# Side-chain swaps in a minibinder against a YolD-like protein

The surface covered by this 88-residue minibinder spanned helices, strands and loops of a YolD-like family protein from Bhargavaea, mixing nonpolar side chains with charged ones. Every structure and every effect on binding described here was computed, and none was measured.

Target sequence, possibly one domain of the protein: MLPEHLRELRKWQAEDDLVKQPDLSEWDLRQIQQEIDRAIRSRELTEVQTWRDGILHRHTGVIVSADISSQRIRLDEEWIEVAEIVHINVLE

Starting binder: HESNREQLLEFLRSFSPPAARRLERLLEAFESEDANEEDVEAFSEELLRIIAQIPGISRRQILFFFLMYAFLIRDLEEEIERRERRRR

Predicted starting complex, target first:
């Protein structure tokens, strides 16, 4: 798993280099971290937005688990690809 | 076999071996019931600074890391609660 895990992480980085992203400040990272902590540790209702094939999808539910090998999270009964996630926002 | 903990540690080792060692110590402190919320918050701030300094890190890698870290901490908190109910 170690070599395969490193290759997977590097593959993600290479794919993201094809799509320019703005620099994230420590403040931006703190906001992202706080939202994820609330969504997962407090099990709060959450909106997850995904981008696939030019279409933005919005999913609502509680993030209940993750599968690292498939790189997905489970939002209620729906599996969501982490690579497709563009925004996570706790509702309320 | 491998777990969410090992995958997260290996991710950190590829970028910051000292941070990976500190995460290991935090996890050991949870298992020994020596960790408190200040220790978790201090490490969370350190991880933030490390992530912010990684050249070329993508938003997806950041989301993946924070998701896995949050699940790890949640699982540890639940195990500690389970142990407390058993001991009374």
């Amino acid at each position: 798993m170690l070599p395969e895990h490193l290759r997977e992480l590097r593959k993600w980085q290479a794919e993201d280099d094809l799509v320019k992203q703005p620099d994230l400040s420590e403040w931006d990272l703190r906001q992202i971290q706080q939202e994820i902590d609330r969504a997962i540790r407090s099990r709060e209702l959450t909106e997850v937005q995904t981008w696939r094939d030019g279409i933005l999808h919005r999913h609502t539910g509680v993030i209940v688990s993750a599968d690292i090998s498939s790189q997905r999270i489970r939002l209620d009964e729906e599996w969501i690809e982490v690579a497709e996630i563009v925004h996570i926002n706790v509702l309320e | 076999h491998e777990s969410n903990r090992e995958q997260l540690l290996e991710f950190l080792r590829s970028f910051s071996p000292p941070a990976a060692r500190r995460l290991e110590r935090l996890l050991e402190a949870f298992e020994s019931e020596d960790a408190n919320e200040e220790d978790v918050e201090a490490f969370s701030e350190e991880l933030l600074r490390i992530i912010a300094q990684i050249p070329g890190i993508s938003r997806r890698q950041i989301l993946f890391f924070f998701l896995m870290y949050a699940f790890l901490i949640r699982d540890l908190e639940e195990e500690i609660e389970r142990r407390e109910r058993r001991r009374r």

The binder's fourth helix lay against the target's I36, I40, V82 and their neighbors. Its third helix met the target's E26, L29 and R30, and its first reached L9 and I68. All swaps were in the binder, each made on the best design so far and compared with it.

## E2A and F66M

Together, E2A and F66M left predicted binding about the same. Binder position 2, in a loop, had no lasting target contact either way. In the fourth helix, M66 kept the phenylalanine's packing against the target's I32, Q33 and I36 and added L29, suggesting that this patch accepted a flexible nonpolar chain as well as a ring. Neither swap was kept.

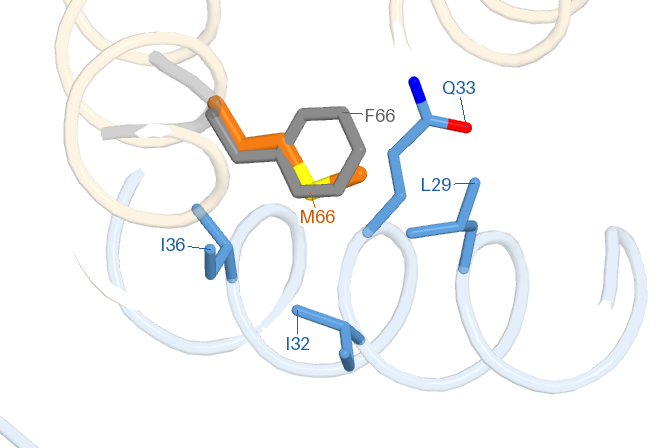
F66M beside the target's L29, I32, Q33 and I36, with the old side chain gray, the new one orange and target residues blue. Each close-up shows one of several predicted models, with close polar atoms joined by dashes; the text follows the consensus of the predictions, so the two can differ.

## E2A and E78D

Pairing E2A with E78D made little difference to the modelled interaction. Position 2 again stayed off the target. The binder's E78, in the fourth helix, had formed a salt bridge with the target's R43, which the shorter aspartate did not hold. That bridge seemed dispensable here, and the starting design stayed in place.

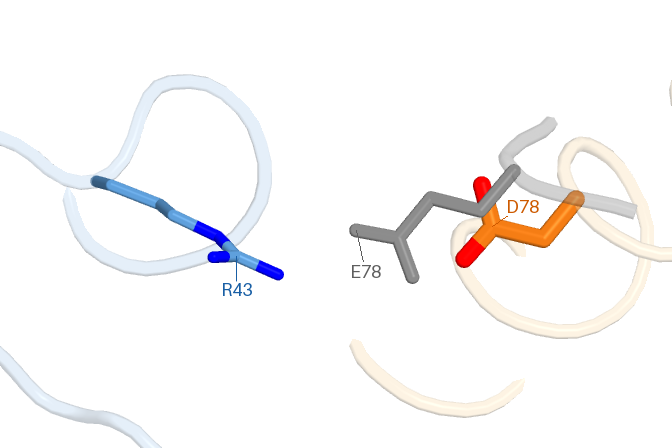
E78D and the target's R43.

## F11Y and R74E

The design with F11Y and R74E was less likely to bind, by the model. In the first helix, F11 had rested on the target's L9, whereas tyrosine only grazed the target's Q71. In the fourth, R74 had packed against the target's I40, R41 and R43 and hydrogen-bonded to the backbone of I40 and V64. Glutamate turned a like-charge encounter with R43 into a salt bridge but gave up the rest. Either swap could have caused the drop, and both were discarded.

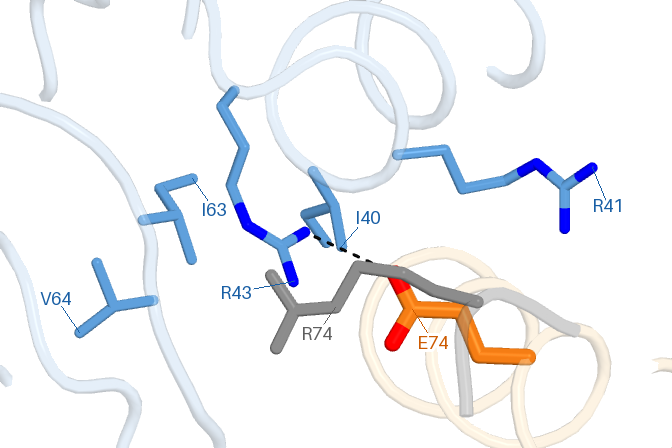
R74E among the target's I40, R41, R43, I63 and V64.

## Q7N and P55I

Q7N and P55I brought no clear predicted gain or loss. Asparagine, though shorter than glutamine, still reached the target's I68 from the first helix. Loop position 55 made no steady contact as proline or isoleucine. The swaps were not carried forward.

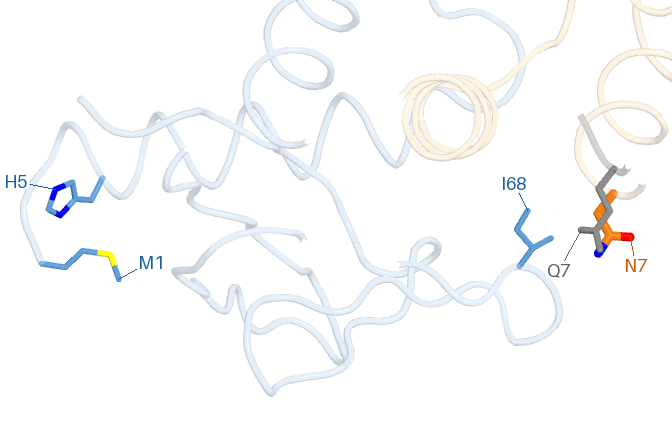
Q7N near the target's M1, H5 and I68.

## E10S and I73V

Predicted binding held level with E10S and I73V. Position 10, in the first helix, stayed clear of the target. In the fourth helix, valine packed against the target's R41, which isoleucine had only brushed, but the closer contact brought no evident benefit. The starting design remained the best design so far.

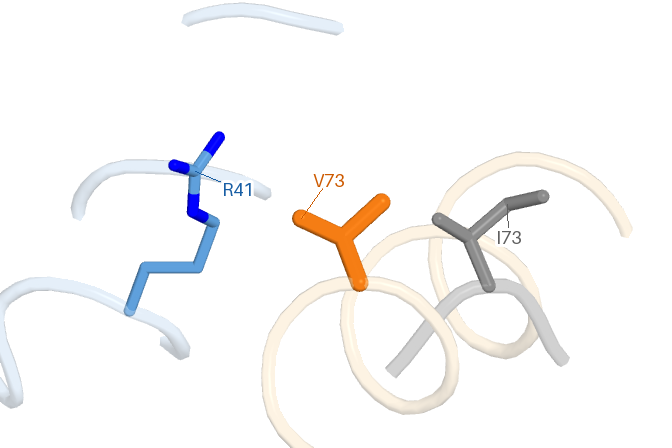
I73V next to the target's R41.

## L67M

L67M was predicted to boost binding. From the fourth helix, leucine had packed against the target's I36, I40, V82 and I88. Methionine kept these and also reached the target's I73, on a strand. Its longer, unbranched side chain probably fitted further into this nonpolar pocket. This became the best design so far.

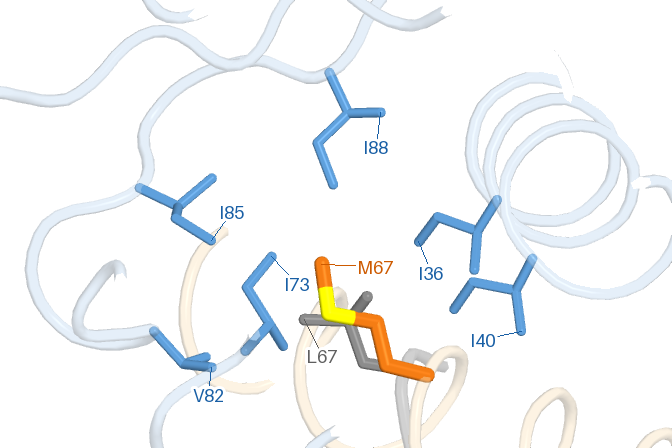
L67M among the target's I36, I40, I73, V82, I85 and I88.

## F64L

With F64L, the modelled interaction got stronger. In the design carrying M67, the binder's F64 lay against the target's Q71 and V82, and leucine touched the same residues. The contacts therefore did not explain the gain, although a smaller side chain may have let the fourth helix settle more comfortably. L64 was carried forward with M67.

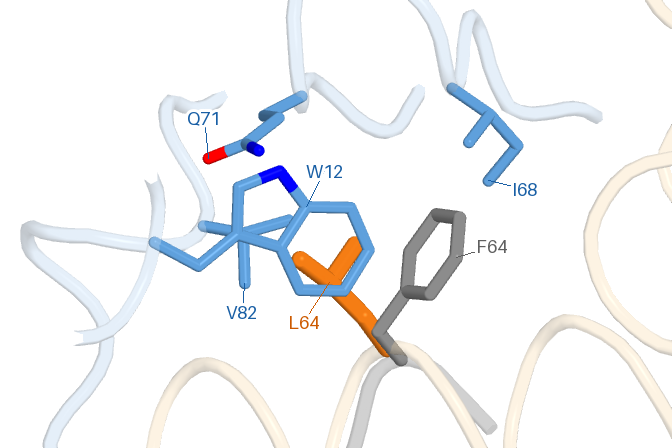
F64L with the target's W12, I68, Q71 and V82.

## E10V and R49P

E10V with R49P was computed to be unfavorable. Position 10 still had no steady contact. R49, in the third helix, had only skimmed the target's E26 in this background, and proline packed against it. Elsewhere, the binder's S44 lost its backbone hydrogen bond to the target's Q33, and the binder's L63 left the target's I85. Proline lacks the amide hydrogen a helix needs and may have distorted this one, but it was not tested alone. The pair was dropped.

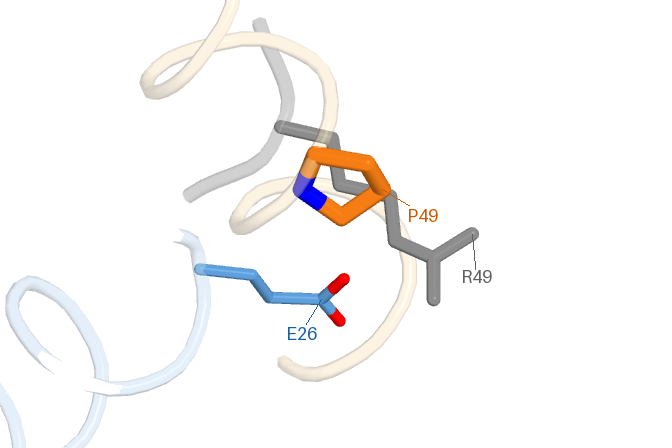
R49P beside the target's E26.

## I57P

I57P produced a large predicted loss. Neither residue had a steady target contact, so direct interactions offered no explanation. Position 57 sat in the loop leading into the fourth helix, where proline's restricted backbone may have been a poor fit. Isoleucine was retained.

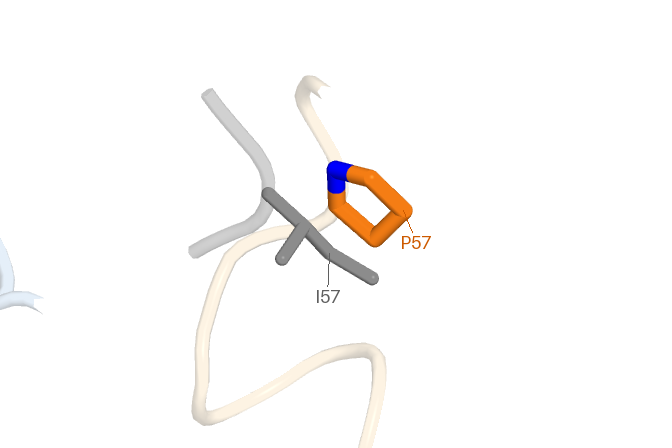
I57P, with no target residue close enough to be drawn.

## R22E

R22E was predicted to diminish binding. This second-helix position did not engage the target before or after, leaving the result unexplained by contacts. Reversing the charge might have disturbed the binder's own fold or its longer-range electrostatics. The swap was set aside.

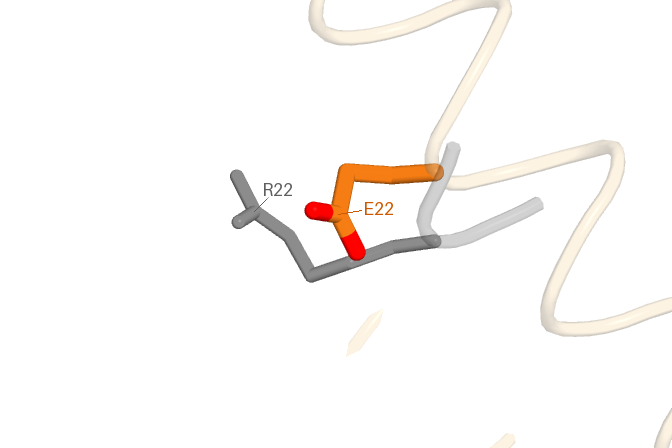
R22E, with no target residue near enough to show.

## R60T and E78D

Combining R60T with E78D made the design more likely to bind, by the model. Near the start of the fourth helix, R60 had been hydrogen-bonding to the target's Q71. Threonine bonded to the target's D16 instead and kept the packing on V82 and A83. This time D78 preserved the salt bridge to the target's R43. The earlier neutral design containing E78D hinted that threonine mattered more, but neither swap was isolated. Both joined M67 and L64 in the best design so far.

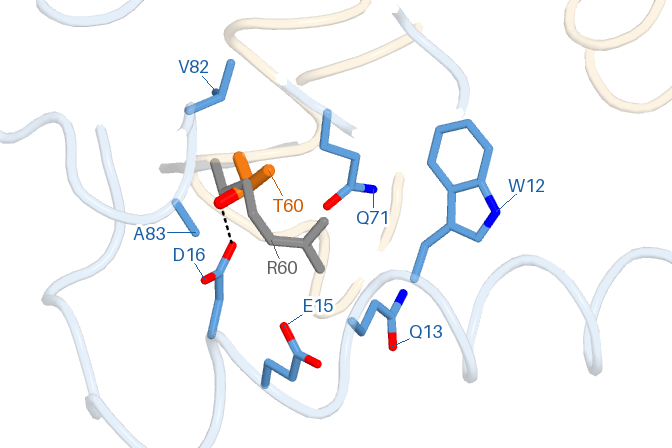
R60T with the target's W12, Q13, E15, D16, Q71, V82 and A83.

## M67I

The modelled interaction got weaker with M67I. Isoleucine touched the target's I36, I40 and I73, just as methionine did in this background, but the binder's R74 lost its hydrogen bond to the backbone of the target's V64. Since methionine had also outperformed leucine, the pocket appeared to prefer an unbranched chain. M67 stayed.

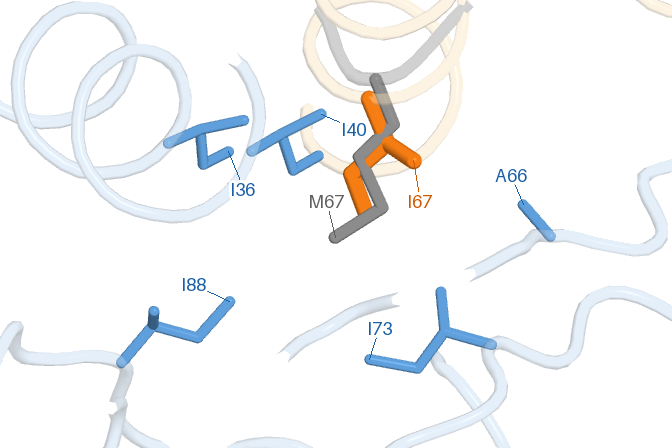
M67I among the target's I36, I40, A66, I73 and I88.

## E45H and F71Y

E45H and F71Y together gave a predicted loss. In the third helix, histidine removed a like-charge approach to the target's E26 but reduced the salt bridge with R30 to simple packing. In the fourth, F71 had spread across the target's I40, I63, V64, S65 and A66. Tyrosine hydrogen-bonded to the V64 backbone but packed only on I40 and S65. The new bond may not have repaid the lost packing, though the two swaps could not be separated. Neither was adopted.

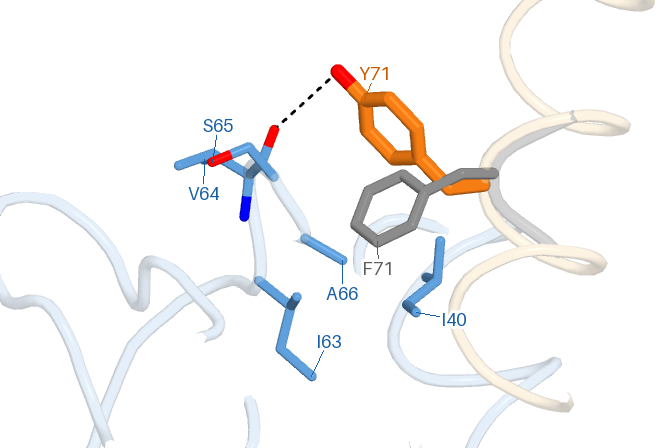
F71Y against the target's I40, I63, V64, S65 and A66.

## M67I and E77L

M67I combined with E77L was computed to be strongly unfavorable. I67 kept the same partners as methionine, but L77, in the fourth helix, gave up glutamate's salt bridge to the target's R41 and hardly reached it. The binder shifted, losing its E37 bridge to R41 and the hydrogen bonds from its S44 and R74. The drop exceeded that for M67I alone, suggesting that removing the acid beside R41 added to the cost. The design was discarded.

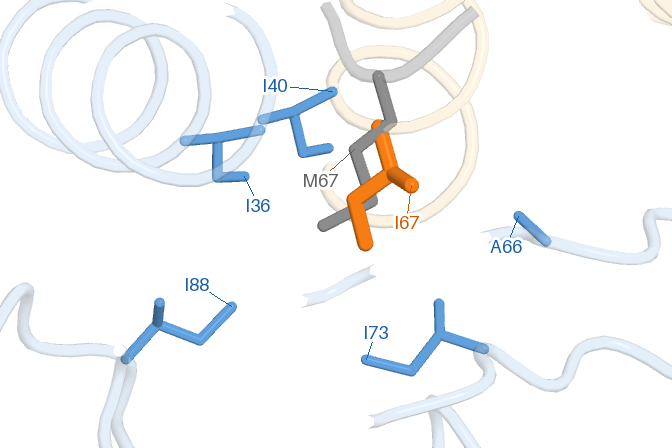
M67I, from the design also carrying E77L, with the target's I36, I40, A66, I73 and I88.

## E45Q and I73E

Predicted binding fell sharply with E45Q and I73E. Glutamine lost the salt bridge to the target's R30. The binder's E73 kept isoleucine's packing on the target's R41 and added a salt bridge, but also brought its charge close to the target's D37. The binder's R49 lost its bridge to the target's E26 as well. Repulsion from D37 was a plausible contributor, though the swaps were not tested separately. Both were dropped.

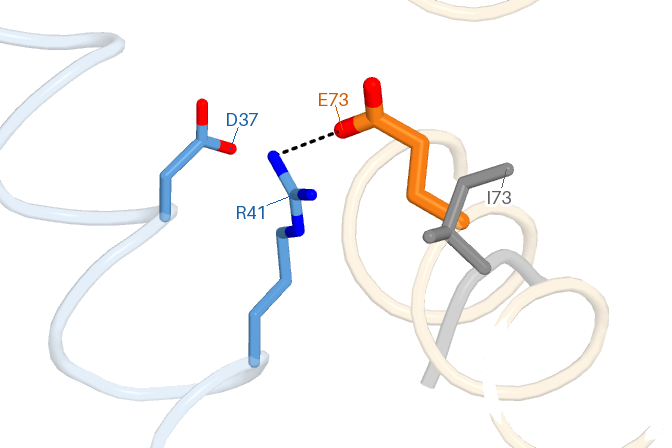
I73E near the target's D37 and R41.

## L48Q

L48Q left the modelled interaction essentially unchanged. From the third helix, leucine had packed on the target's E26, L29, R30 and Q33. Glutamine kept L29 and R30 and hydrogen-bonded to Q33, so this partly polar site appeared to accept either chemistry. The binder's S44 hydrogen bond and E45 salt bridge disappeared without a net cost. Leucine was retained.

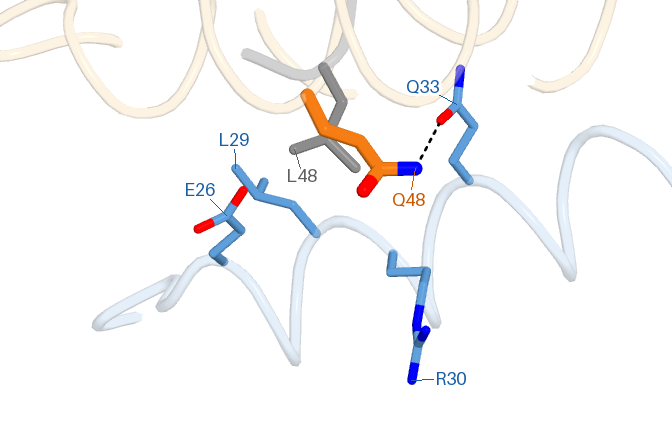
L48Q with the target's E26, L29, R30 and Q33.

## S44I and F71M

By the model, S44I with F71M made binding less likely. Position 44, in the third helix, lost its backbone hydrogen bond to the target's Q33. M71 held the target's I40, S65 and A66 but missed I63 and V64, perhaps because it lacked the ring's breadth. The binder moved, gaining first-helix contacts around the target's I68 while its E37 and E45 lost their salt bridges. Neither swap could be blamed alone, and neither was kept.

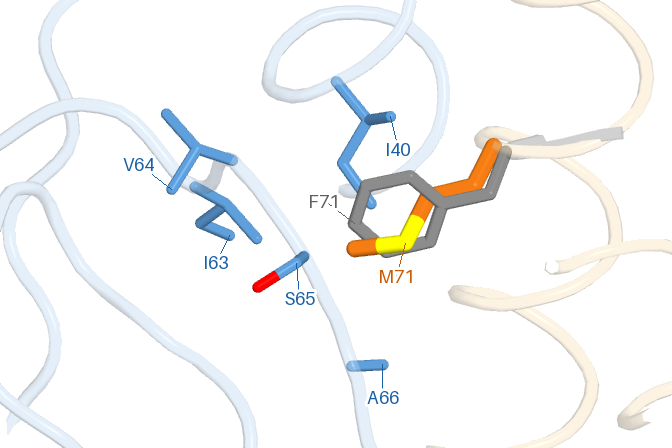
F71M against the target's I40, I63, V64, S65 and A66.

## S58Y

S58Y was predicted to diminish binding greatly. In the loop just before the fourth helix, serine had nestled against the target's D16 and hydrogen-bonded to it. Tyrosine made no steady contact, probably because its hydroxyl sat on a ring too bulky for that spot. Contacts rearranged around the loop, and the binder's I62 and R74 lost hold of the target's L29 and V64, respectively. Serine stayed.

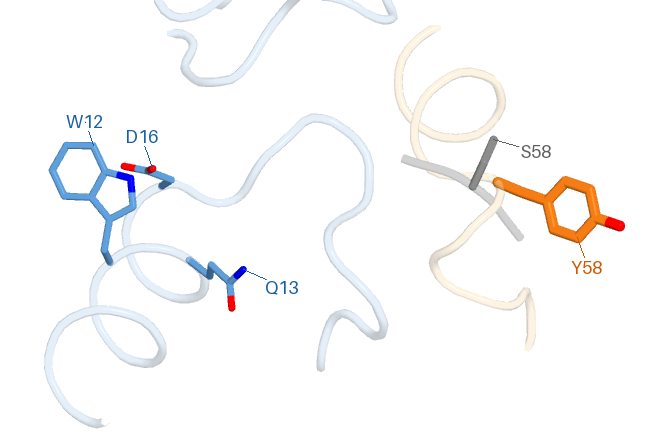
S58Y near the target's W12, Q13 and D16.

## The best design and what the target wants

The best design overall carried R60T, F64L, M67 in place of L67, and E78D. It was predicted to bind far better than the start, with a confidently modelled interface.

Its sequence: HESNREQLLEFLRSFSPPAARRLERLLEAFESEDANEEDVEAFSEELLRIIAQIPGISRTQILLFFMMYAFLIRDLEDEIERRERRRR

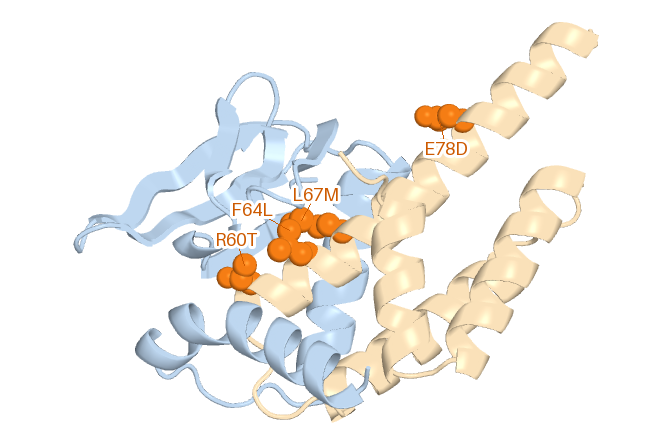
The whole final complex, with the target pale blue, the binder pale orange and side chains that differ from the start as orange spheres.

The predictions favored a nonpolar face on the binder's fourth helix. Position 67 did best as methionine, reaching the target's I36, I40 and I73, and position 64 preferred leucine to phenylalanine beside the target's V82. Phenylalanine at 71 covered the target's I40 and I63 through A66 more fully than either replacement, although both were tried with other swaps. Binder positions 48 and 66 appeared more tolerant.

Around that core, the predictions favored small hydroxyl side chains facing the target's D16: serine at binder position 58 and, less certainly, threonine at 60. Paired swaps also supported keeping the binder's R74 against the target's V64 backbone and its E77 opposite the target's R41.

The computed results argued against bulk at binder position 58, isoleucine at 67, proline at 57 and glutamate at 22, and more tentatively against proline at 49 and an acid at 73. A new salt bridge or hydrogen bond did not ensure a predicted gain, and a position without target contacts was not always free to change.